Antibody Fv against a thioredoxin family protein: interface notes

The chemical problem at this site is variety. Within one footprint the target offers a greasy loop, several basic side chains, a cluster of acids on a helix and an exposed strand edge whose backbone can hydrogen-bond. A binder has to bury the greasy part, answer the charges and keep its own backbone close to the strand, all at once. The target is a thioredoxin family protein from Priestia megaterium, and the binder is an antibody Fv, a paired VH and VL.

Target sequence: MINITVFTQNNCRNCAPVKLYLNDITPTLENVEFKYVNLDEVLPEVKESYKAKHRLMAAPTILFFRNEHEMARTSGITAIDDFLDCLEYARNAK

Starting design, VH then VL: VH: QVQLVQSGAELKKPGASVKLSCKASGYTFTDYDISWVKQATGQGLEWIGEIYPYDGDTYYNEKFKGRATLTADKSTSTAYMELRSLRSEDSAVYFCARLLGSGAMDIWGTGTTVTVSS VL: DIQMTQSPSSLSASVGDRVTITCKASDHVGKHLAWYQQKPGQAPRLLISGVKKLQTGVPSRFSGSGTGKDYTLTISSLQPEDFATYYCQQSTSKLTTFGGGTKVEIK

Folding the sequences together gives this model.
């Protein structure tokens, strides 16, 4: 099971293309669980806690977890390009 | 061409401050983080911190927190690093670099030499 | 903090040799591993991101591998233009650190 958390924010030009891409491929993915978090839709203290805990900078940020450990990430304008490579790594790395 | 152009060499005395600039061109400045890296003469690379120019969010190496300040000016596509209370061990070449989503630095500035001498 | 132990610190090799450089992390760094080449007086050049993703314009004789804490850069057939210092870099959710570097000298 790979847990994928997608952090977005309002007024994020690269967030909509990422969501569209993920919607297209999600039906083909096995043993994956998605969580979507818009940082502007949570309380400010929760937003700052997420940003500090996960070092969230360029948006969107996609984190790949296995057994609660971050195995890979990709963010910003290149997020889509690296998505499948990050997923493969998270599944297969020791 | 995508490039980061850094300001010229700086000569400073201990206790002074320096503000270095890093002007981006050839890409959308607000789409990528900018990282700052120190390299003392004959030494390796040391990460200082990074900034997301879109909103000004920063993340610092604890070693430099309190002395380094990262800023960005979206209207001029320029990132800045200010280093205060300079010491002789701050003498180094300082690079800015564009971060990819993987955390790798794909485009580097040519570096700015800072010399701190008494 | 995550320390990156890079080895060897220097090596000499002949043109055509296979060169292997390793980085060992003090904790798991996952896919967050990159390799750089730096020549004297120049900025570093990104060779490999995400453990094994070769950057545009980088010769295919360069390759990266590794998982968890142990990572390798390989130059399959050393060329005269490959003498430089090589650095690994990790960028986990806490901070970014570089290995100490490996100076590659051509015999």
């Amino acid at each position: 099971m790979i847990n994928i958390t997608v952090f977005t924010q309002n007024n994020c030009r690269n967030c909509a293309p990422v969501k569209l891409y993920l919607n297209d491929i999600t039906p083909t993915l096995e043993n994956v669980e998605f969580k979507y978090v818009n940082l502007d839709e949570v309380l400010p203290e929760v937003k700052e806690s997420y940003k500090a805990k996960h070092r969230l900078m360029a948006a969107p940020t996609i984190l790949f977890f296995r057994n609660e450990h971050e195995m890979a990430r990709t963010s910003g304008i290149t997020a889509i390009d690296d998505f499948l490579d990050c997923l493969e790594y998270a599944r297969n790395a020791k | 061409q995508v490039q980061l152009v850094q300001s010229g060499a700086e000569l400073k005395k201990p206790g002074a401050s320096v503000k270095l600039s890093c002007k981006a061109s050839g890409y959308t400045f607000t789409d990528y983080d900018i990282s700052w890296v120190k390299q003392a003469t004959g030494q390796g690379l040391e990460w200082i911190g990074e900034i997301y120019p879109y909103d000004g969010d920063t993340y610092y190496n604890e070693k430099f927190k309190g002395r380094a300040t990262l800023t960005a000016d979206k209207s001029t596509s320029t990132a800045y690093m200010e280093l205060r209370s300079l010491r002789s061990e701050d003498s180094a070449v300082y690079f800015c670099a564009r971060l990819l989503g993987s955390g790798a630095m794909d485009i580097w500035g040519t570096g700015t030499t800072v010399t701190v001498s008494s | 903090d995550i320390q990156m132990t890079q080895s060897p610190s220097s090596l000499s090799a002949s043109v055509g040799d296979r060169v292997t450089i390793t980085c060992k992390a003090s904790d798991h760094v996952g896919k967050h591993l990159a390799w750089y080449q730096q020549k004297p007086g120049q900025a570093p050049r990104l060779l490999i991101s995400g453990v094994k993703k070769l950057q545009t314009g980088v010769p295919s004789r360069f390759s990266g591998s590794g998982t968890g804490k142990d990572y390798t850069l390989t130059i399959s057939s050393l060329q005269p233009e490959d003498f430089a210092t090589y650095y690994c870099q990790q960028s986990t959710s806490k901070l970014t650190t570089f290995g100490g570097g490996t100076k590659v000298e051509i015999k």

Residues are numbered sequentially along each chain as shown, not by an antibody scheme. H: and L: mark the binder's heavy and light chains; residues without a prefix belong to the target. Every structure and every binding outcome here is a model's computed estimate, not a measurement.

In the starting design, the heavy chain covers the loop around Arg55, Met57 and Ala58 and reaches Arg13, Lys51 and Ile77. The light chain covers the strand from Glu70 to Arg73 and the helix carrying Asp82, Asp85 and Tyr89. Each trial is compared with the working design, which at first is this starting design.

Trial 1 is the mutation H:Y52S, in CDR-H2. H:Tyr52 lies against Met57 and Ala58, in the greasy part of the site. For the binder in complex with the target, the H:Y52S variant is predicted to be a strongly affinity-reducing change, so the tyrosine stays. H:Ser52 keeps only a marginal touch on Met57, and the neighboring H:Glu50 loses its packing there too. The likely reason is size: serine is too small to cover the surface that the aromatic ring covered.

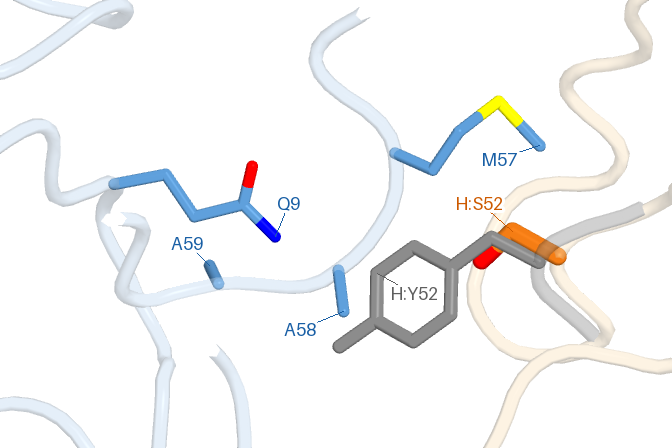
Close-up of H:Y52S, with the old side chain in gray, the new one in orange and target residues, including Met57 and Ala58, in blue. The close-ups each come from a single predicted structure, whose polar contacts are dashed; the text goes by what most predictions agree on, which may be fewer bonds.

Trial 2 is L:S93G, in CDR-L3, where L:Ser93 packs against His54. Note re L:S93G: it is expected to weaken affinity for the target, and the working design is unchanged. L:Gly93 no longer packs against His54 and only grazes Arg55. Glycine has no side chain to offer, so the lost packing probably accounts for at least part of the drop.

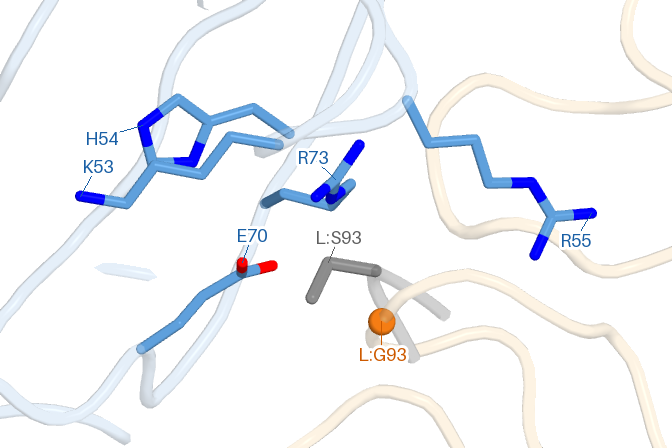
Close-up of L:S93G, with target residues His54, Arg55 and Glu70 among those drawn.

Trial 3 pairs two mutations, H:I51Y in CDR-H2 and L:S93Y in CDR-L3. H:Ile51 has only a slight contact with Met57, while L:Ser93 packs against His54. Entry for H:I51Y with L:S93Y: relative to the working design, predicted binding deteriorates sharply, and neither mutation is kept. The model does not place either new tyrosine with confidence, so there are no contacts from which to argue a cause, and the pair cannot be split here.

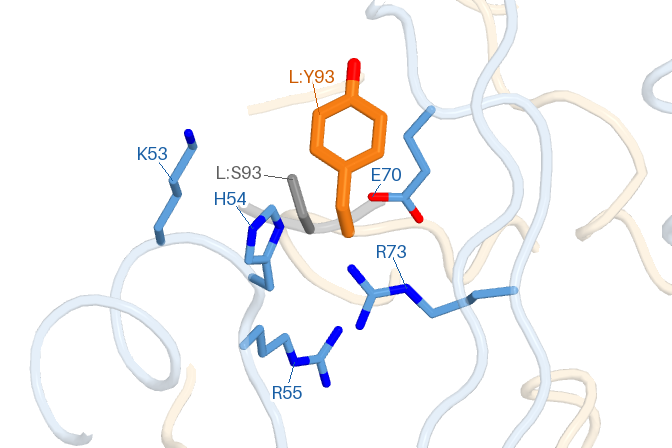
Close-up of L:S93Y in the paired variant, with target residues His54, Arg55 and Glu70 among those drawn.

Trial 4 is H:G101S, in CDR-H3. H:Gly101 uses its backbone to hydrogen-bond with Thr78. For the binder in complex with the target, the H:G101S variant is modelled as an affinity-reducing change, and glycine stays. H:Ser101 packs on Thr74 and Ser75 and bonds to Thr78 through its side chain instead, while H:Trp47 loses its packing on Arg55. The new contacts look favorable, so the list does not fully explain the result; replacing the glycine's backbone bond may be part of the cost.

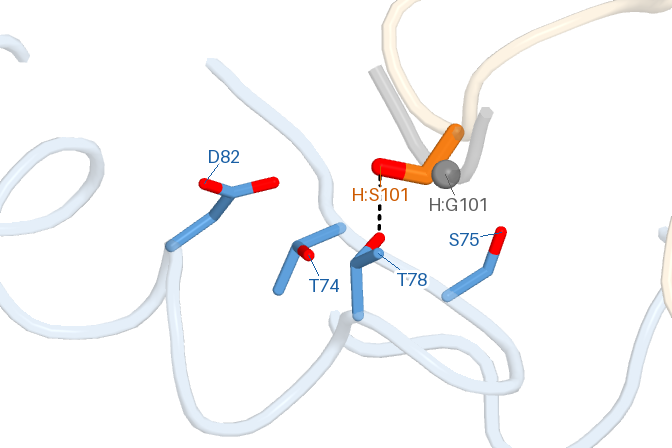
Close-up of H:G101S, with target residues Thr74, Ser75, Thr78 and Asp82 drawn.

Trial 5 returns to CDR-H2 with H:Y52R, again replacing the tyrosine that lies on Met57 and Ala58. Note re H:Y52R: it weakens predicted affinity for the target, and the working design stands. H:Arg52 still packs on both residues and adds hydrogen bonds to Gln9 and to the backbone of Met57. Contact counting would not foresee a loss. One inference is that a charged, flexible chain suits this greasy patch less well than an aromatic ring.

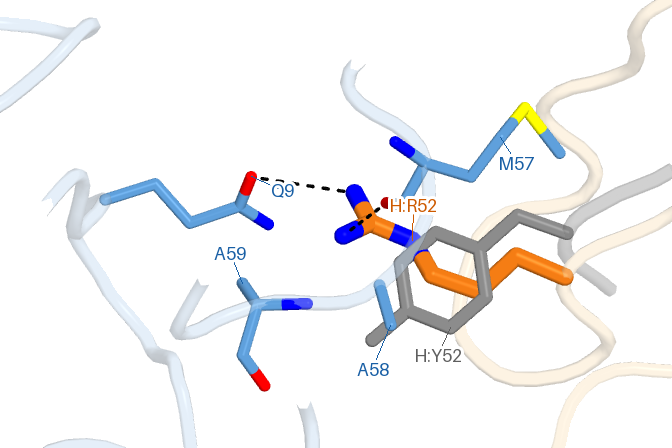
Close-up of H:Y52R, with target residues Gln9, Met57, Ala58 and Ala59 drawn.

Trial 6 is H:T28Y, in CDR-H1 at the rim of the interface, where H:Thr28 just reaches Arg13. Entry for H:T28Y: relative to the working design, predicted binding persists about unchanged, so the mutation is not carried forward. H:Tyr28 does pack on Arg13, and L:Ser91 gains a hydrogen bond to Arg55. A contact at the rim may simply be worth little.

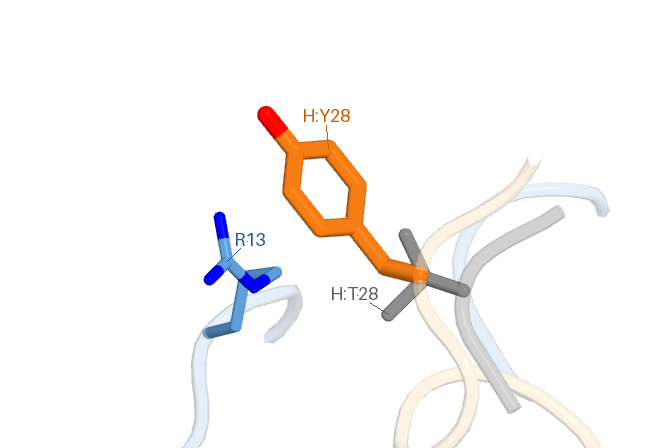
Close-up of H:T28Y, with target residue Arg13 drawn.

Trial 7 combines H:Y32L in CDR-H1 with L:S91D in CDR-L3. H:Tyr32 packs on Ile77, and L:Ser91 has a slight contact with Arg55. For the binder in complex with the target, the H:Y32L and L:S91D variant is predicted to be an affinity-reducing change, and both original residues stay. H:Leu32 barely reaches Ile77, whereas L:Asp91 forms a salt bridge with Arg55. The thinner cover over Ile77 may outweigh the new charge pair, but the two mutations were not tested apart.

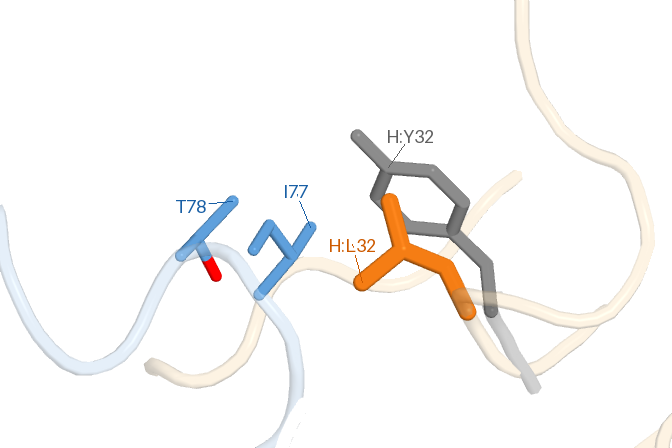
Close-up of H:Y32L, with target residues Ile77 and Thr78 drawn.

Trial 8 makes two mutations in CDR-H2, H:Y52N and H:D55Y. H:Tyr52 packs on Met57 and Ala58; H:Asp55 sits close to Gln9 with little contact. Note re H:Y52N with H:D55Y: together they are expected to weaken affinity for the target severely, and neither is kept. H:Asn52 retains Met57 but not Ala58. H:Tyr55 packs on Gln9 and Ala59, yet H:Tyr54 loses its hydrogen bond to the backbone of Asn11. Losing the ring at 52 is a plausible contributor, though the pair does not reveal each share.

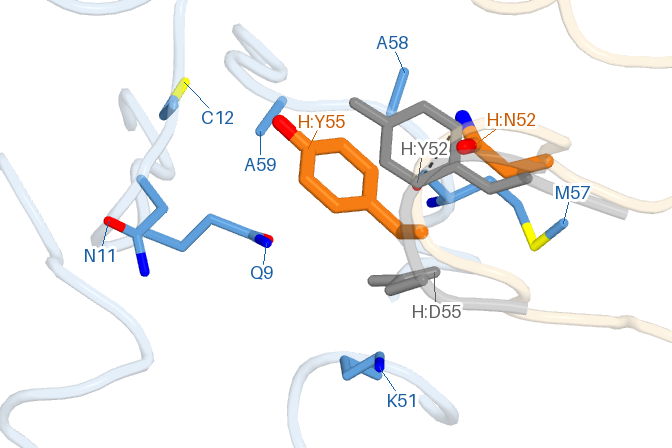
Close-up of H:D55Y and H:Y52N, with target residues Gln9, Asn11, Met57 and Ala59 among those drawn.

Trial 9 is H:Y52K, at the same tyrosine on Met57 and Ala58. Entry for H:Y52K: relative to the working design, binding deteriorates in the prediction, and tyrosine remains. H:Lys52 bonds to Gln9 and packs on Met57 but gives up Ala58. Elsewhere H:Tyr59 gains hydrogen bonds, while H:Gly101 loses its backbone bond to Thr78 and H:Trp47 its packing on Arg55. As with arginine, a polar gain at Gln9 apparently does not repay the missing aromatic ring.

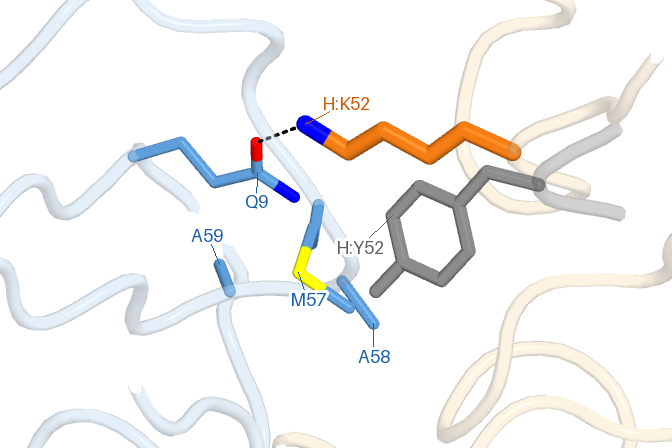
Close-up of H:Y52K, with target residues Gln9, Met57, Ala58 and Ala59 drawn.

Trial 10 is L:K31F, in CDR-L1. L:Lys31 pairs backbone to backbone with Met71, and its side chain lies among Ala72, Asp85, Cys86 and Tyr89. For the binder in complex with the target, the L:K31F variant is predicted to be an affinity-enhancing change, and it joins the working design. L:Phe31 keeps all of those contacts; nearby, L:Val51 now packs on Tyr89 and H:Gly101 gains a backbone pairing with Ser75. The flat, uncharged ring probably suits the surface of Ala72 and Tyr89 better than a lysine chain, even with an acid close by.

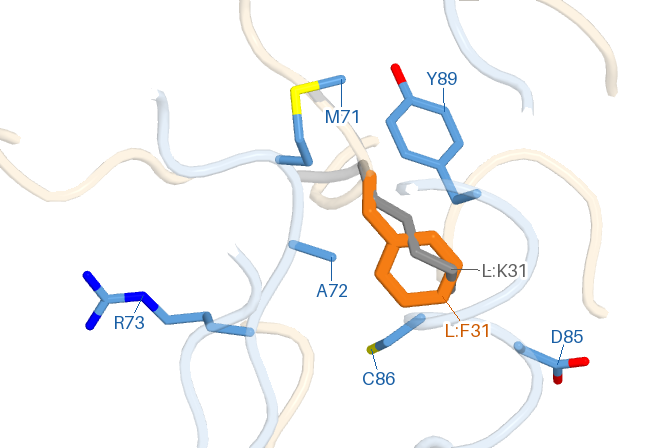
Close-up of L:K31F, with target residues Met71, Ala72, Asp85 and Tyr89 among those drawn.

Trial 11 tests L:S93Y alone, in the working design that now carries L:Phe31. L:Ser93 still packs against His54. Note re L:S93Y: it is modelled as weakening affinity for the target by a large margin, and serine stays. L:Tyr93 packs on Glu70 and makes a backbone hydrogen bond to Arg55, but H:Asp33 loses both its bond to the backbone of Ala58 and its packing there, and H:Trp47 leaves Arg55. The bulky ring probably does not fit without disturbing the heavy chain's contacts.

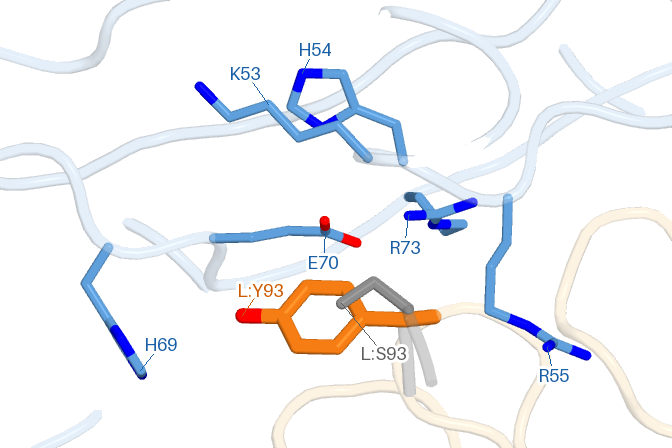
Close-up of L:S93Y, with target residues His54, Arg55, His69 and Glu70 among those drawn.

Trial 12 is H:T28Q, back at the rim, where H:Thr28 makes slight contact with Arg13. Entry for H:T28Q: relative to the working design, binding is predicted to persist about unchanged, and threonine stays. H:Gln28 touches Arg13 just as lightly. Packing by H:Asp57 on Met57 and by L:Val51 on Tyr89 drops out of the model, with no visible penalty. The position again looks tolerant.

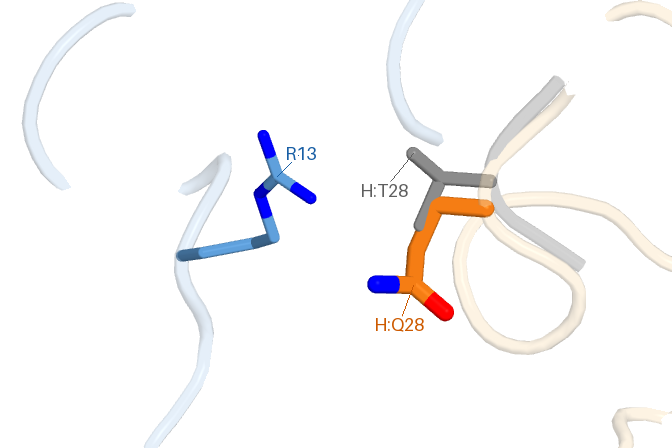
Close-up of H:T28Q, with target residue Arg13 drawn.

Trial 13 is H:G101P, in CDR-H3. In the working design H:Gly101 makes backbone hydrogen bonds to both Ser75 and Thr78. For the binder in complex with the target, the H:G101P variant is expected to be a severely affinity-reducing change, and glycine stays. H:Pro101 packs on Thr74, Ser75 and Thr78 but makes neither hydrogen bond, and H:Asp33 loses its contacts with Ala58. Packing seems a poor substitute for the backbone bonds that glycine allows.

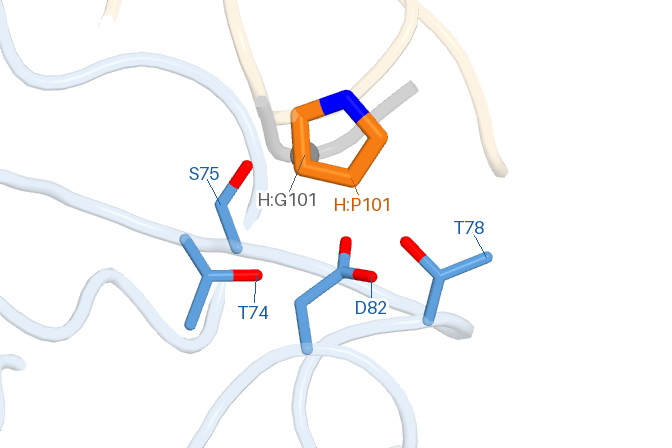
Close-up of H:G101P, with target residues Thr74, Ser75, Thr78 and Asp82 drawn.

Trial 14 pairs H:Y54H in CDR-H2 with L:L95Q in CDR-L3. The side chain of H:Tyr54 bonds to the backbone of Asn11, and L:Leu95 bonds to Arg55 through its own backbone. Note re H:Y54H with L:L95Q: the pair improves predicted affinity for the target, and both mutations enter the working design. H:His54 keeps the bond and also packs on Asn11, H:Asp55 gains a hydrogen bond to Gln9, and L:Gln95 keeps its backbone bond. A smaller polar ring may suit polar Asn11, but the credit cannot be divided between the two.

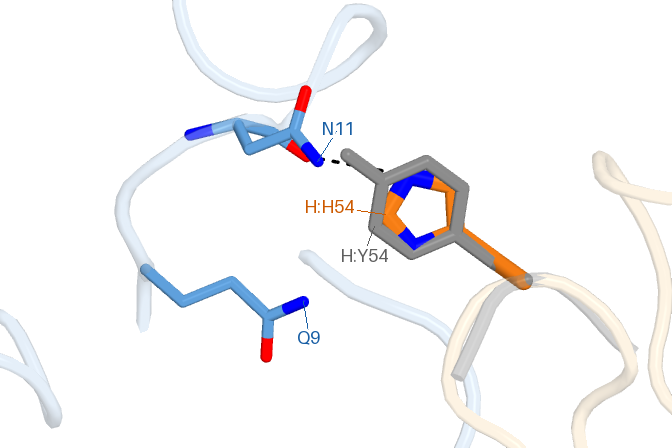
Close-up of H:Y54H, with target residues Gln9 and Asn11 drawn.

Trial 15 is L:H32N, in CDR-L1. L:His32 packs on Ala72 and Arg73, and its side chain bonds to the backbone of Arg73. Entry for L:H32N: relative to the working design, binding improves in the prediction, and the mutation is carried forward. L:Asn32 keeps the bond and the packing on Arg73 but gives up Ala72, while L:Phe31 now also packs on Asp82 and H:Tyr32 on Thr78. A compact polar side chain seems to be enough here, perhaps leaving its neighbors more room.

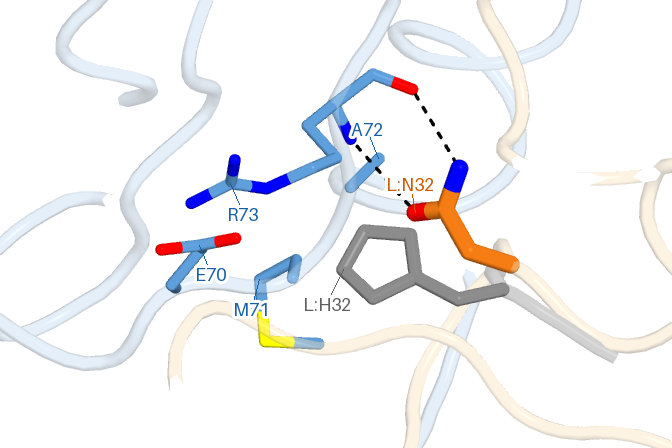
Close-up of L:H32N, with target residues Glu70, Met71, Ala72 and Arg73 drawn.

Trial 16 is L:F31Y, at the phenylalanine that lies among Ala72, Asp82, Asp85, Cys86 and Tyr89. For the binder in complex with the target, the L:F31Y variant is predicted to be an affinity-neutral change, and phenylalanine stays. L:Tyr31 keeps every contact and adds a hydrogen bond to Asp82, while L:Lys53 gains a salt bridge with Asp85. The shared aromatic ring probably does most of the work, with the extra polar contacts adding little.

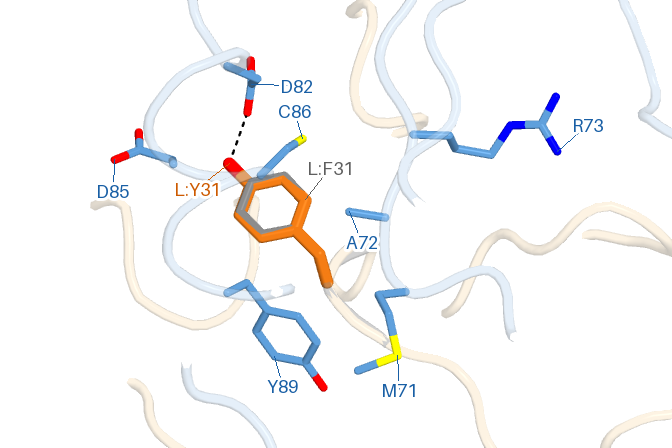
Close-up of L:F31Y, with target residues Ala72, Asp82, Asp85 and Tyr89 among those drawn.

The best design overall is therefore the one reached at trial 15, carrying L:K31F, H:Y54H, L:L95Q and L:H32N. Its predicted binding is far better than that of the starting design, and the model is confident of its interface.

Final design, VH then VL: VH: QVQLVQSGAELKKPGASVKLSCKASGYTFTDYDISWVKQATGQGLEWIGEIYPHDGDTYYNEKFKGRATLTADKSTSTAYMELRSLRSEDSAVYFCARLLGSGAMDIWGTGTTVTVSS VL: DIQMTQSPSSLSASVGDRVTITCKASDHVGFNLAWYQQKPGQAPRLLISGVKKLQTGVPSRFSGSGTGKDYTLTISSLQPEDFATYYCQQSTSKQTTFGGGTKVEIK

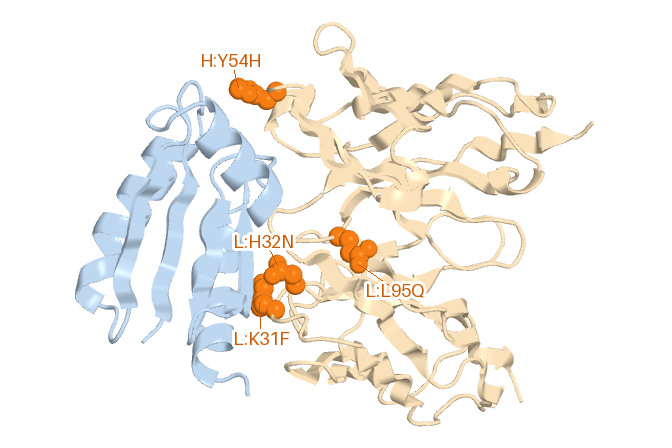
The whole final complex, with the target in pale blue, the binder in pale orange and the side chains that differ from the start as orange spheres.

What this target wants, as far as the predictions go, is an aromatic anchor on each side. At H:52, over Met57 and Ala58, they favor tyrosine: serine, arginine and lysine all fare worse, as does asparagine in its pair, even when new polar bonds form. At L:31, beside Ala72 and Tyr89, they favor phenylalanine over lysine, with tyrosine about equal.

Two positions call for restraint. H:101 is best left as glycine, whose backbone bonds to Ser75 and Thr78; serine and proline both lose out despite added packing. L:93, by His54, favors a small side chain that is still present: glycine is worse and tyrosine much worse.

At the polar edges, a compact asparagine at L:32 serves the backbone of Arg73 well. Histidine at H:54, facing Asn11, and glutamine at L:95, near Arg55, are favored only as a pair. Keeping tyrosine at H:32 over Ile77 is a reasonable but unproven choice, since leucine was tried only alongside another mutation. H:28 matters little. The charge pairs of H:Asp31 with Arg13, H:Glu50 with Arg55, H:Asp57 with Lys51 and L:Lys53 with Asp82 persist in the final model; they match the target's charges, but no trial mutates them. Above all, the predictions advise against trading a well-packed ring or a backbone bond for extra contacts elsewhere.